Engineer: The target is a LytTR family transcriptional regulator from Eubacteriales, possibly a single domain: MQLSALNGNKNDTLINVDFDEIIYFETSTIIHKVILHCKNRQVEFYSKMKDVENMIDERFCRCHNSFLINKDKIKEIDKKNRIVYMINGEECLVSTRGIKKLLNSEKEI

The starting antibody Fv, numbered sequentially along each chain, is: VH: EVQLVESGGGLVQPGGSLRLSCVASGFTFSNHIMNWVRQAPGKGLEWLSYIFRSGDFIYYADSVKGRFTISRDNAKNSMYLQMNSLRAEDTAVYYCVRLSYVLLDDDSALVFDSWGQGTLVTVSS VL: DIVMTQSPLSLPVTPGEPASISCRSSQSLVNEGLNKLDWYLQKPGQSPQLLIYLASYRASGVPDRFSGSGSGTDFTLKISRVEAEDVGVYYCMQGLNGFTFGQGTRLEIK

Co-folded model of the target and the binder:
């Protein structure tokens, strides 16, 4: 399955990204932009996180208002400090409610 | 302890060039968006540029766009500002500044939580 | 395009008296229920330091005599009892779309 987005940093060039390449999404410092994080590249595009949630599937979790992560790319969850470590060595914030969402998903598997 | 140390400031003629450096320690440099902020003598703060963690996204204030180039080398915990076509109004103290998330539960703020000591650039004929 | 305007630009105070600094933005700074407005203090001879974030949250180590308030376009920083160590220049900053500082308010002991 793929995400199609307009790269706001390259004259709105259309890109397609396989969900398996995606590690997480993060909100930008520019209003109404979202950053897509893959292993070897990052892409910034115009969207809101809520709209991104409608473009992806159940492997993804909105674990924090600023972060939408691929559960298949989680390395470790630090519940005490509320950090999710991704397989690329990067950190995502997770809220108290986000931790409950992540743990309930593992129980259903 | 977080430390940011700027260097490379000095006296330069109008139209000249300088390269500023910032060396970071006490944190995982590659996890942070880094910024340059300047302050002309007796004046206020002016944000100039930031560079995202991998260096893929760069933004400039209009006052320096096309003349200044920000870059980073994560292996050296370093950020740089190449300043070309310098003008008298570029005379300022230049600060290296770290942007970090402050932990709130579902919400977060990105704040300038660590500032270097600054390096003075003087552009004078 | 967001313009940040502070008043007053100069604020002489007597130690122990309250102080109030206004910051106004050219457009609302609210995004998803949060006011993207921060306050910084630059003490004489020092680099700026964070005081308040998201309009009203005190940064770590900031005394409770400092408080921030306001929403949308109008924001206020208050010091309930000014101390000599509070001397410096206070800046508001919008973080809604990029970053823009106000022109600063110089607080001085008279």
């Amino acid at each position: 399955m793929q995400l199609s987005a307009l790269n706001g940093n390259k004259n709105d060039t259309l890109i397609n990204v396989d969900f398996d390449e995606i590690i997480y999404f993060e909100t930008s410092t520019i209003i109404h932009k979202v950053i897509l994080h893959c292993k070897n590249r990052q892409v910034e595009f115009y969207s809101k996180m809520k709209d991104v949630e409608n473009m992806i599937d159940e492997r993804f979790c909105r674990c924090h208002n600023s972060f939408l992560i691929n559960k298949d790319k989680i390395k470790e969850i630090d519940k005490k400090n509320r950090i999710v470590y991704m397989i690329n060595g990067e950190e995502c914030l997770v809220s108290t409610r986000g931790i409950k969402k992540l743990l309930n998903s593992e129980k259903e598997i | 302890e977080v430390q940011l140390v700027e260097s490379g400031g000095g006296l330069v003629q109008p139209g000249g060039s300088l390269r500023l450096s910032c060396v970071a320690s006490g944190f995982t440099f590659s996890n942070h968006i880094m910024n340059w902020v300047r302050q002309a003598p007796g004046k206020g703060l002016e944000w100039l540029s930031y560079i995202f963690r991998s260096g893929d996204f760069i933004y400039y204030a209009d006052s320096v766009k096309g003349r200044f180039t920000i870059s980073r080398d994560n292996a050296k915990n370093s950020m740089y500002l190449q300043m070309n076509s310098l003008r008298a109004e570029d005379t300022a103290v230049y600060y290296c500044v770290r942007l970090s998330y402050v932990l709130l539960d579902d919400d977060s703020a990105l704040v300038f939580d660590s500032w270097g000591q600054g390096t003075l650039v003087t552009v004078s004929s | 395009d967001i313009v940040m305007t502070q008043s007053p630009l100069s604020l002489p105070v007597t130690p122990g008296e309250p102080a109030s600094i206004s910051c106004r933005s050219s457009q609302s700074l609210v995004n998803e229920g949060l006011n993207k407005l921060d306050w910084y203090l630059q003490k004489p001879g020092q680099s700026p330091q964070l005081l308040i974030y998201l309009a009203s949250y005190r940064a770590s180590g900031v005394p409770d005599r400092f408080s921030g308030s306001g929403s949308g376009t109008d924001f206020t920083l208050k010091i309930s009892r000014v101390e000599a160590e509070d001397v410096g220049v206070y800046y508001c900053m919008q973080g809604l779309n990029g970053f823009t500082f106000g022109q600063g308010t110089r607080l001085e002991i008279k």

Analyst: All structures and binding effects here are computed, not measured.

Engineer: What does the first trial, VH F52N with VH F57H, do?

Analyst: Both phenylalanines rest on target I35, and F57 also covers Q42, V43 and E44. Predicted affinity decreases sharply. N52 hydrogen-bonds to Q42, while H57 keeps only I35 and E44. This strand surface probably prefers nonpolar cover.

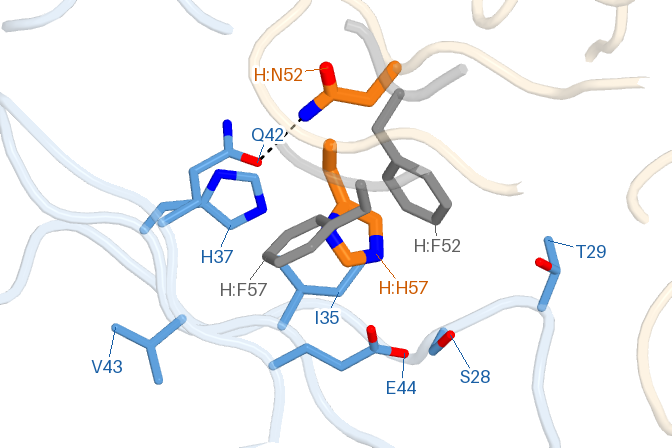
VH F57H and F52N near target I35, Q42 and E44, with old side chains gray, new ones orange and target residues blue. Here and below, any dashes link polar atoms that lie close in one sampled model; the description keeps to bonds found in a majority of the models.

Engineer: And VH Y50R with VH D107S?

Analyst: Y50 lies against target T29 and hydrogen-bonds to it; D107 bonds to target N65. The pair is predicted to be damaging. R50 keeps the bond without the packing, and the S107 backbone bonds to H64 instead. Losing the ring may matter.

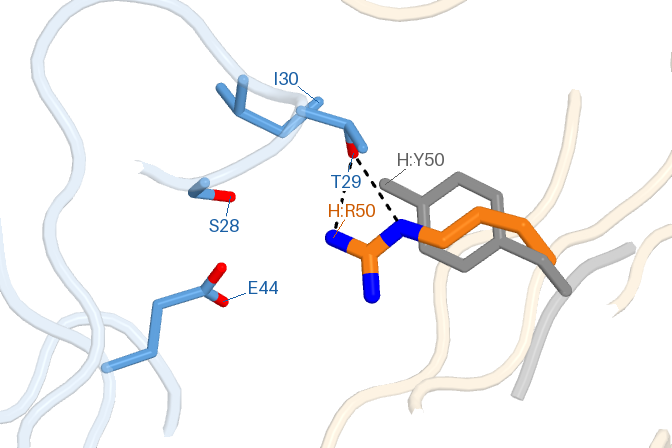
VH Y50R near target T29 and I30.

Engineer: What about VH S54Y with VL N97I?

Analyst: S54 hydrogen-bonds to target Q42; N97 touches target I31 and bonds to its backbone. Predicted affinity decreases. Y54 bonds to E90 instead, I97 only grazes I30 and I31, and VL G98 and F99 lose T29. That target loop may need a polar partner.

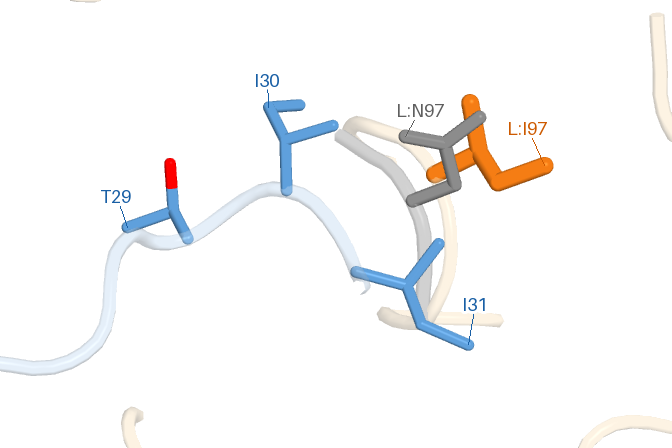
VL N97I beside target T29, I30 and I31.

Engineer: VH R53Y with VH D105Q?

Analyst: R53 salt-bridges target E26 and bonds to H37; D105 salt-bridges target R82 and contacts H64, S95 and T96. These are predicted to be severely damaging. Y53 still bonds to E26, and Q105 holds R82 and T96 through its backbone, but the lost charge pairing is probably costly.

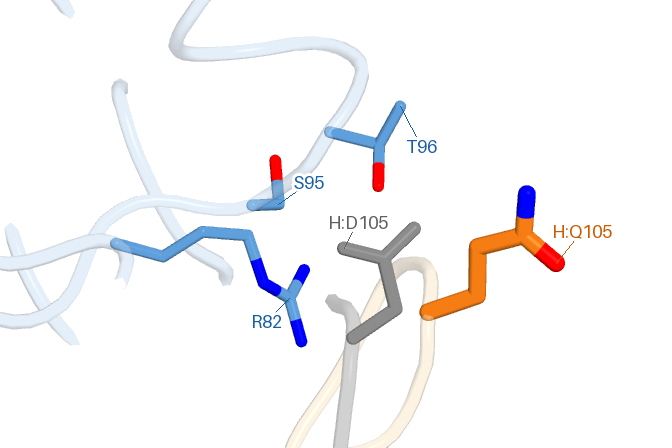
VH D105Q near target R82, S95 and T96.

Engineer: How do VH D56Q and VH L104A fare?

Analyst: D56 only brushes target Q42, as L104 does H64 and R82. Predicted affinity increases, making this the running best. The longer, neutral Q56 bonds to the Q42 backbone. A104 has no stable contact, and VH D105 trades its R82 salt bridge for a backbone bond. Either mutation could be responsible.

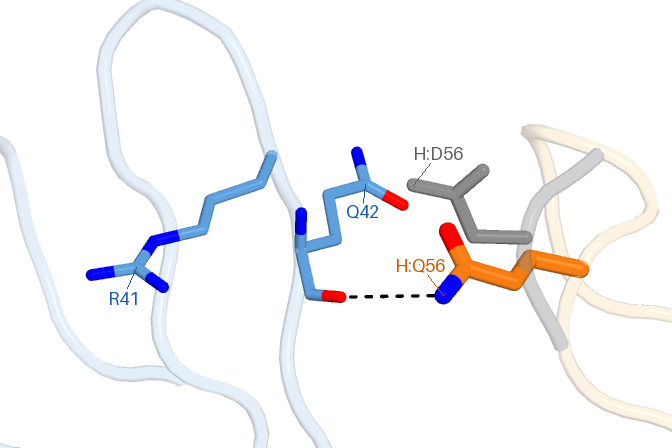
VH D56Q beside target R41 and Q42.

Engineer: On that design, VH S54N, VH A109S and VL G98L?

Analyst: S54 bonds to target Q42, A109 has no lasting contact, and G98 pairs backbones with target T29. The trio is predicted to be advantageous and is carried forward. N54 and S109 make no persistent contact, but L98 keeps the pairing and leans on I30, and VH D105 regains its salt bridge. Covering I30 plausibly helps, though no mutation is isolated.

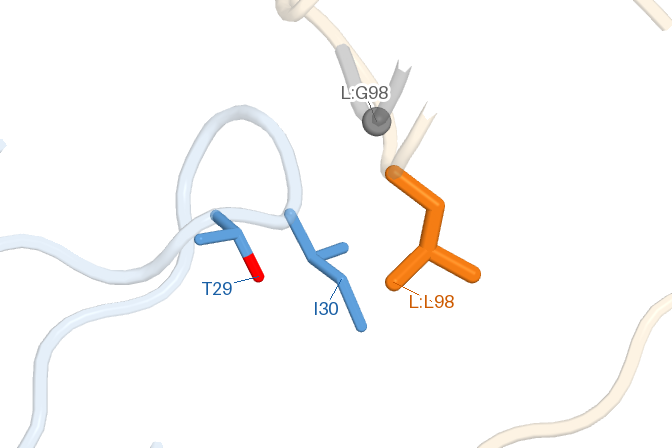
VL G98L beside target T29 and I30.

Engineer: Next, VH F52S with VH D106E?

Analyst: F52 now rests on target I35 and H37; D106 bonds to target S95. The pair is predicted to be tolerated, leaving the running best unchanged. S52 loses contact, while the longer E106 keeps S95, bonds to N65 and salt-bridges R97. A loss and a gain may cancel.

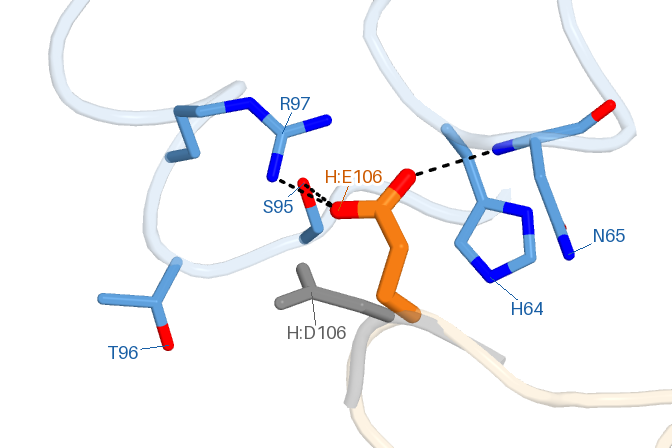
VH D106E near target N65, S95 and R97.

Engineer: What about VH Y50R with VH A104L?

Analyst: Y50 sits against target T29, and the A104 backbone bonds to target R82. Predicted affinity decreases. R50 bonds to T29 and salt-bridges E44, while the restored leucine loses the R82 bond. The new charge pair seemingly cannot make up for the lost packing and backbone bond.

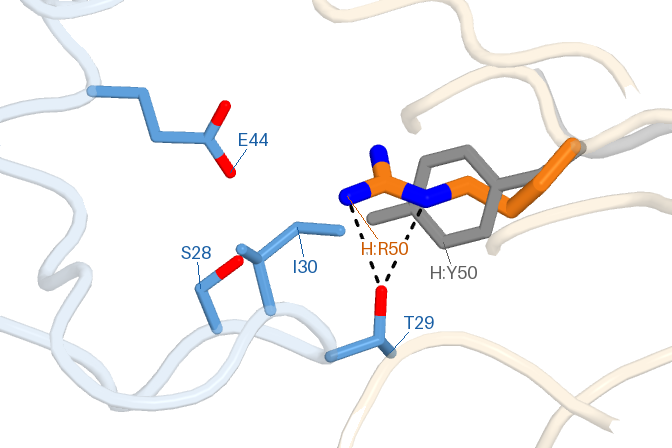
VH Y50R near target T29 and E44.

Engineer: VH Y101R with VH S108P?

Analyst: Y101 bonds to target E26 and lies across S66, F67 and L93; the S108 backbone bonds to target N65. This combination is predicted to be damaging. R101 salt-bridges E26, bonds to S66 and still touches F67 and L93; P108 merely touches N65. That greasy patch may prefer a ring, or proline may strain the loop.

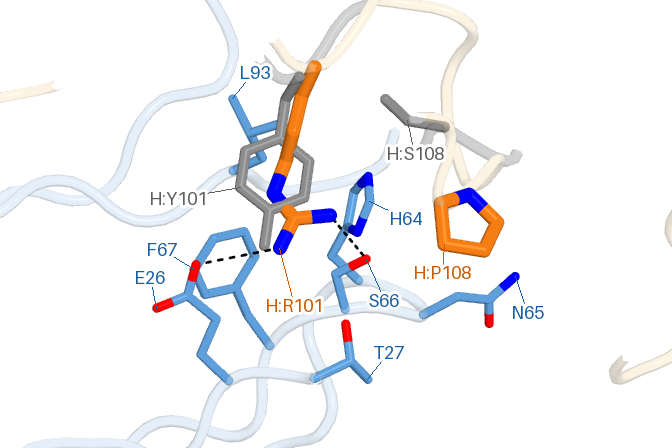
VH Y101R and S108P near target E26, N65, F67 and L93.

Engineer: And VH Y50V with VH F52M?

Analyst: Y50 covers target T29, and F52 covers I35 and H37. There is a large decrease in predicted affinity. V50 scarcely reaches T29, M52 touches T29 and I35 but not H37, and VH D105 loses its salt bridge. Nonpolar character alone seems insufficient; size and shape probably count.

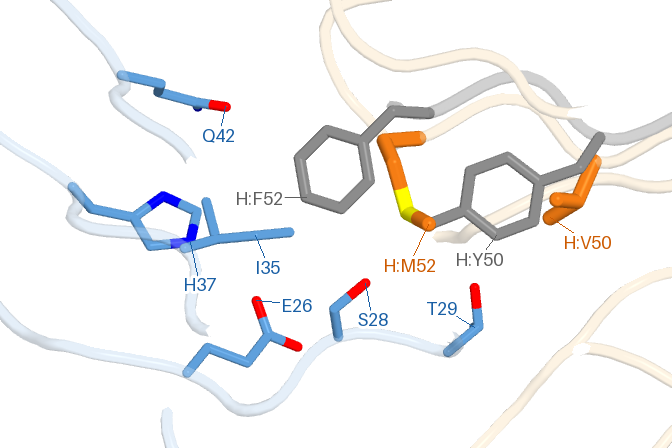
VH F52M and Y50V near target T29, I35 and H37.

Engineer: What happens with VH N31K and VH D106E?

Analyst: N31 has no consistent contact, and D106 bonds to target S95. Predicted affinity increases, so both join the running best. K31 salt-bridges target E91, while E106 bonds to T96 and salt-bridges R97. Both long side chains reach opposite charges, which likely explains the gain.

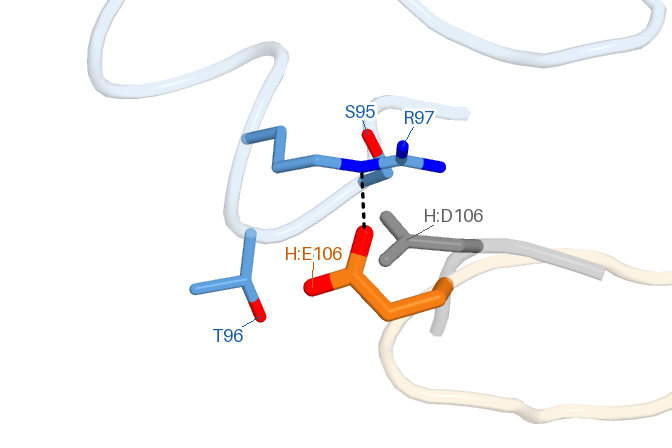
VH D106E beside target S95, T96 and R97.

Engineer: From there, VH Q56Y, VH S108G and VL N97D?

Analyst: Q56 bonds to the target Q42 backbone, S108 to target N65, and N97 to the target I31 backbone. The set is predicted to be damaging. D97 preserves its contacts, but Y56 and G108 lose their bonds and VH D105 its salt bridge, so the cost may lie in VH.

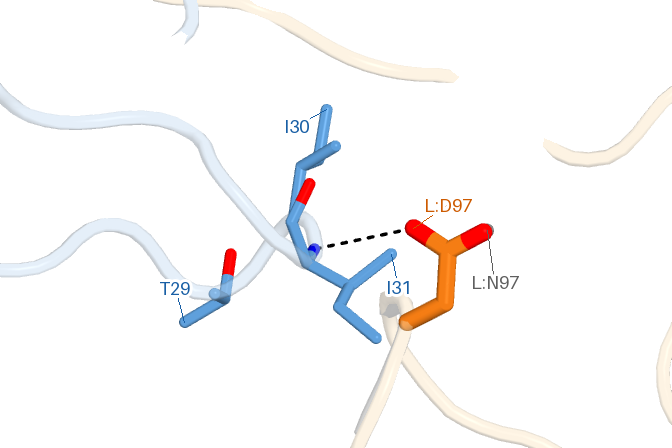
VL N97D beside target I30 and I31.

Engineer: VH F57I with VH A104L?

Analyst: F57 spans target I35, Q42, V43 and E44, and the A104 backbone bonds to target R82. Predicted affinity decreases. I57 retains only E44, and L104 again loses the bond. Isoleucine is probably too compact to span this surface, though the leucine may share the blame.

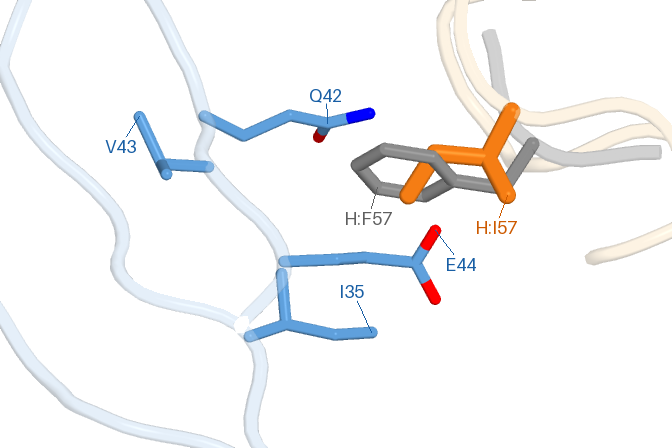
VH F57I near target I35, Q42, V43 and E44.

Engineer: How about VH F57Y with VH L110I?

Analyst: F57 covers that same patch, and L110 just skims target T29. The pair is predicted to be strongly damaging. Y57 bonds to the Q42 and E44 backbones but gives up packing with I35, Q42 and V43, while I110 settles against T29. The hydroxyl may displace the ring, though contacts hardly explain so large a drop.

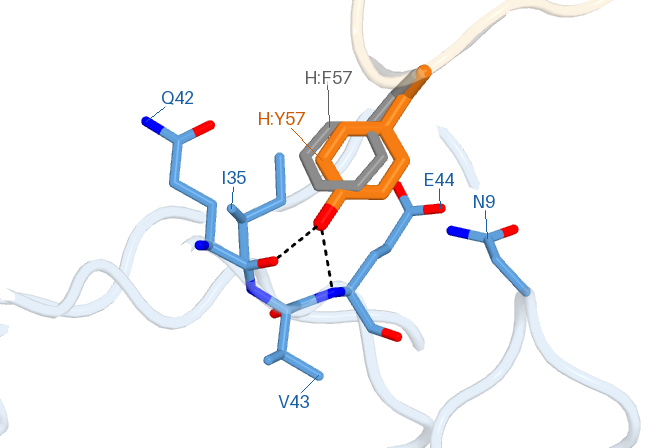
VH F57Y near target I35, Q42, V43 and E44.

Engineer: And VH Y50R with VH D107S on the running best?

Analyst: Y50 rests against target T29, while D107 now only brushes N65 and R97. Predicted affinity decreases here too. R50 swaps packing for a T29 hydrogen bond, S107 grazes N65, and VH A104 loses its R82 bond. With D107 so lightly engaged, the missing tyrosine is the likelier cause.

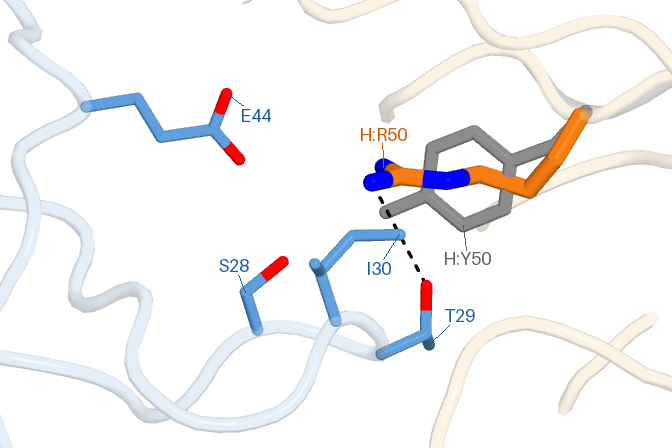
VH Y50R near target T29, I30 and E44.

Engineer: Which design is best overall?

Analyst: The one carrying VH N31K, S54N, D56Q, L104A, D106E and A109S with VL G98L. Its interface is confidently modelled, and its predicted affinity is far above the starting design's: VH: EVQLVESGGGLVQPGGSLRLSCVASGFTFSKHIMNWVRQAPGKGLEWLSYIFRNGQFIYYADSVKGRFTISRDNAKNSMYLQMNSLRAEDTAVYYCVRLSYVLADEDSSLVFDSWGQGTLVTVSS VL: DIVMTQSPLSLPVTPGEPASISCRSSQSLVNEGLNKLDWYLQKPGQSPQLLIYLASYRASGVPDRFSGSGSGTDFTLKISRVEAEDVGVYYCMQGLNLFTFGQGTRLEIK

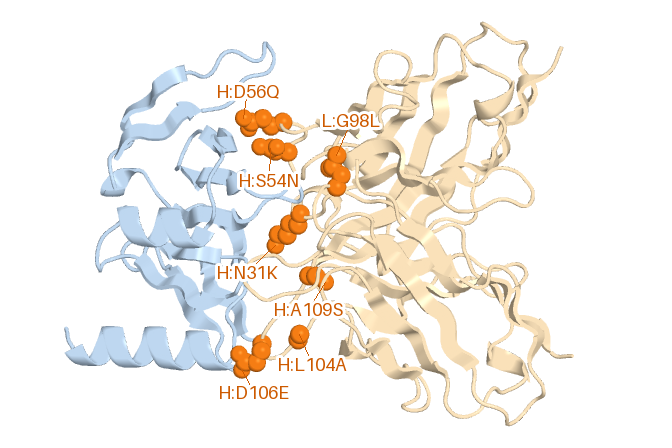
The final complex, with the target pale blue, the binder pale orange and changed side chains as orange spheres.

Engineer: So what does this target want from a binder?

Analyst: With the caveat that mutations always came in groups, the predictions favor aromatic cover: VH Y50 on target T29, VH F57 across I35 and Q42 to E44, and VH Y101 over F67 and L93. VH F52 covers I35 and H37, though its loss was tolerated alongside D106E.

They also favor complementary charges: VH K31 and R53 facing target E91 and E26, and VH D105 and E106 facing R82 and R97. Target T29 to I31 suits backbone hydrogen bonds plus nonpolar contact, as from VL L98, with a polar residue at VL 97. Glutamine at VH 56 reaches the target Q42 backbone, and alanine appears preferable to leucine at VH 104.

They argue against neutralizing VH R53 and D105 together, and against replacing VH Y50, F57 or Y101, even for a new hydrogen bond or salt bridge.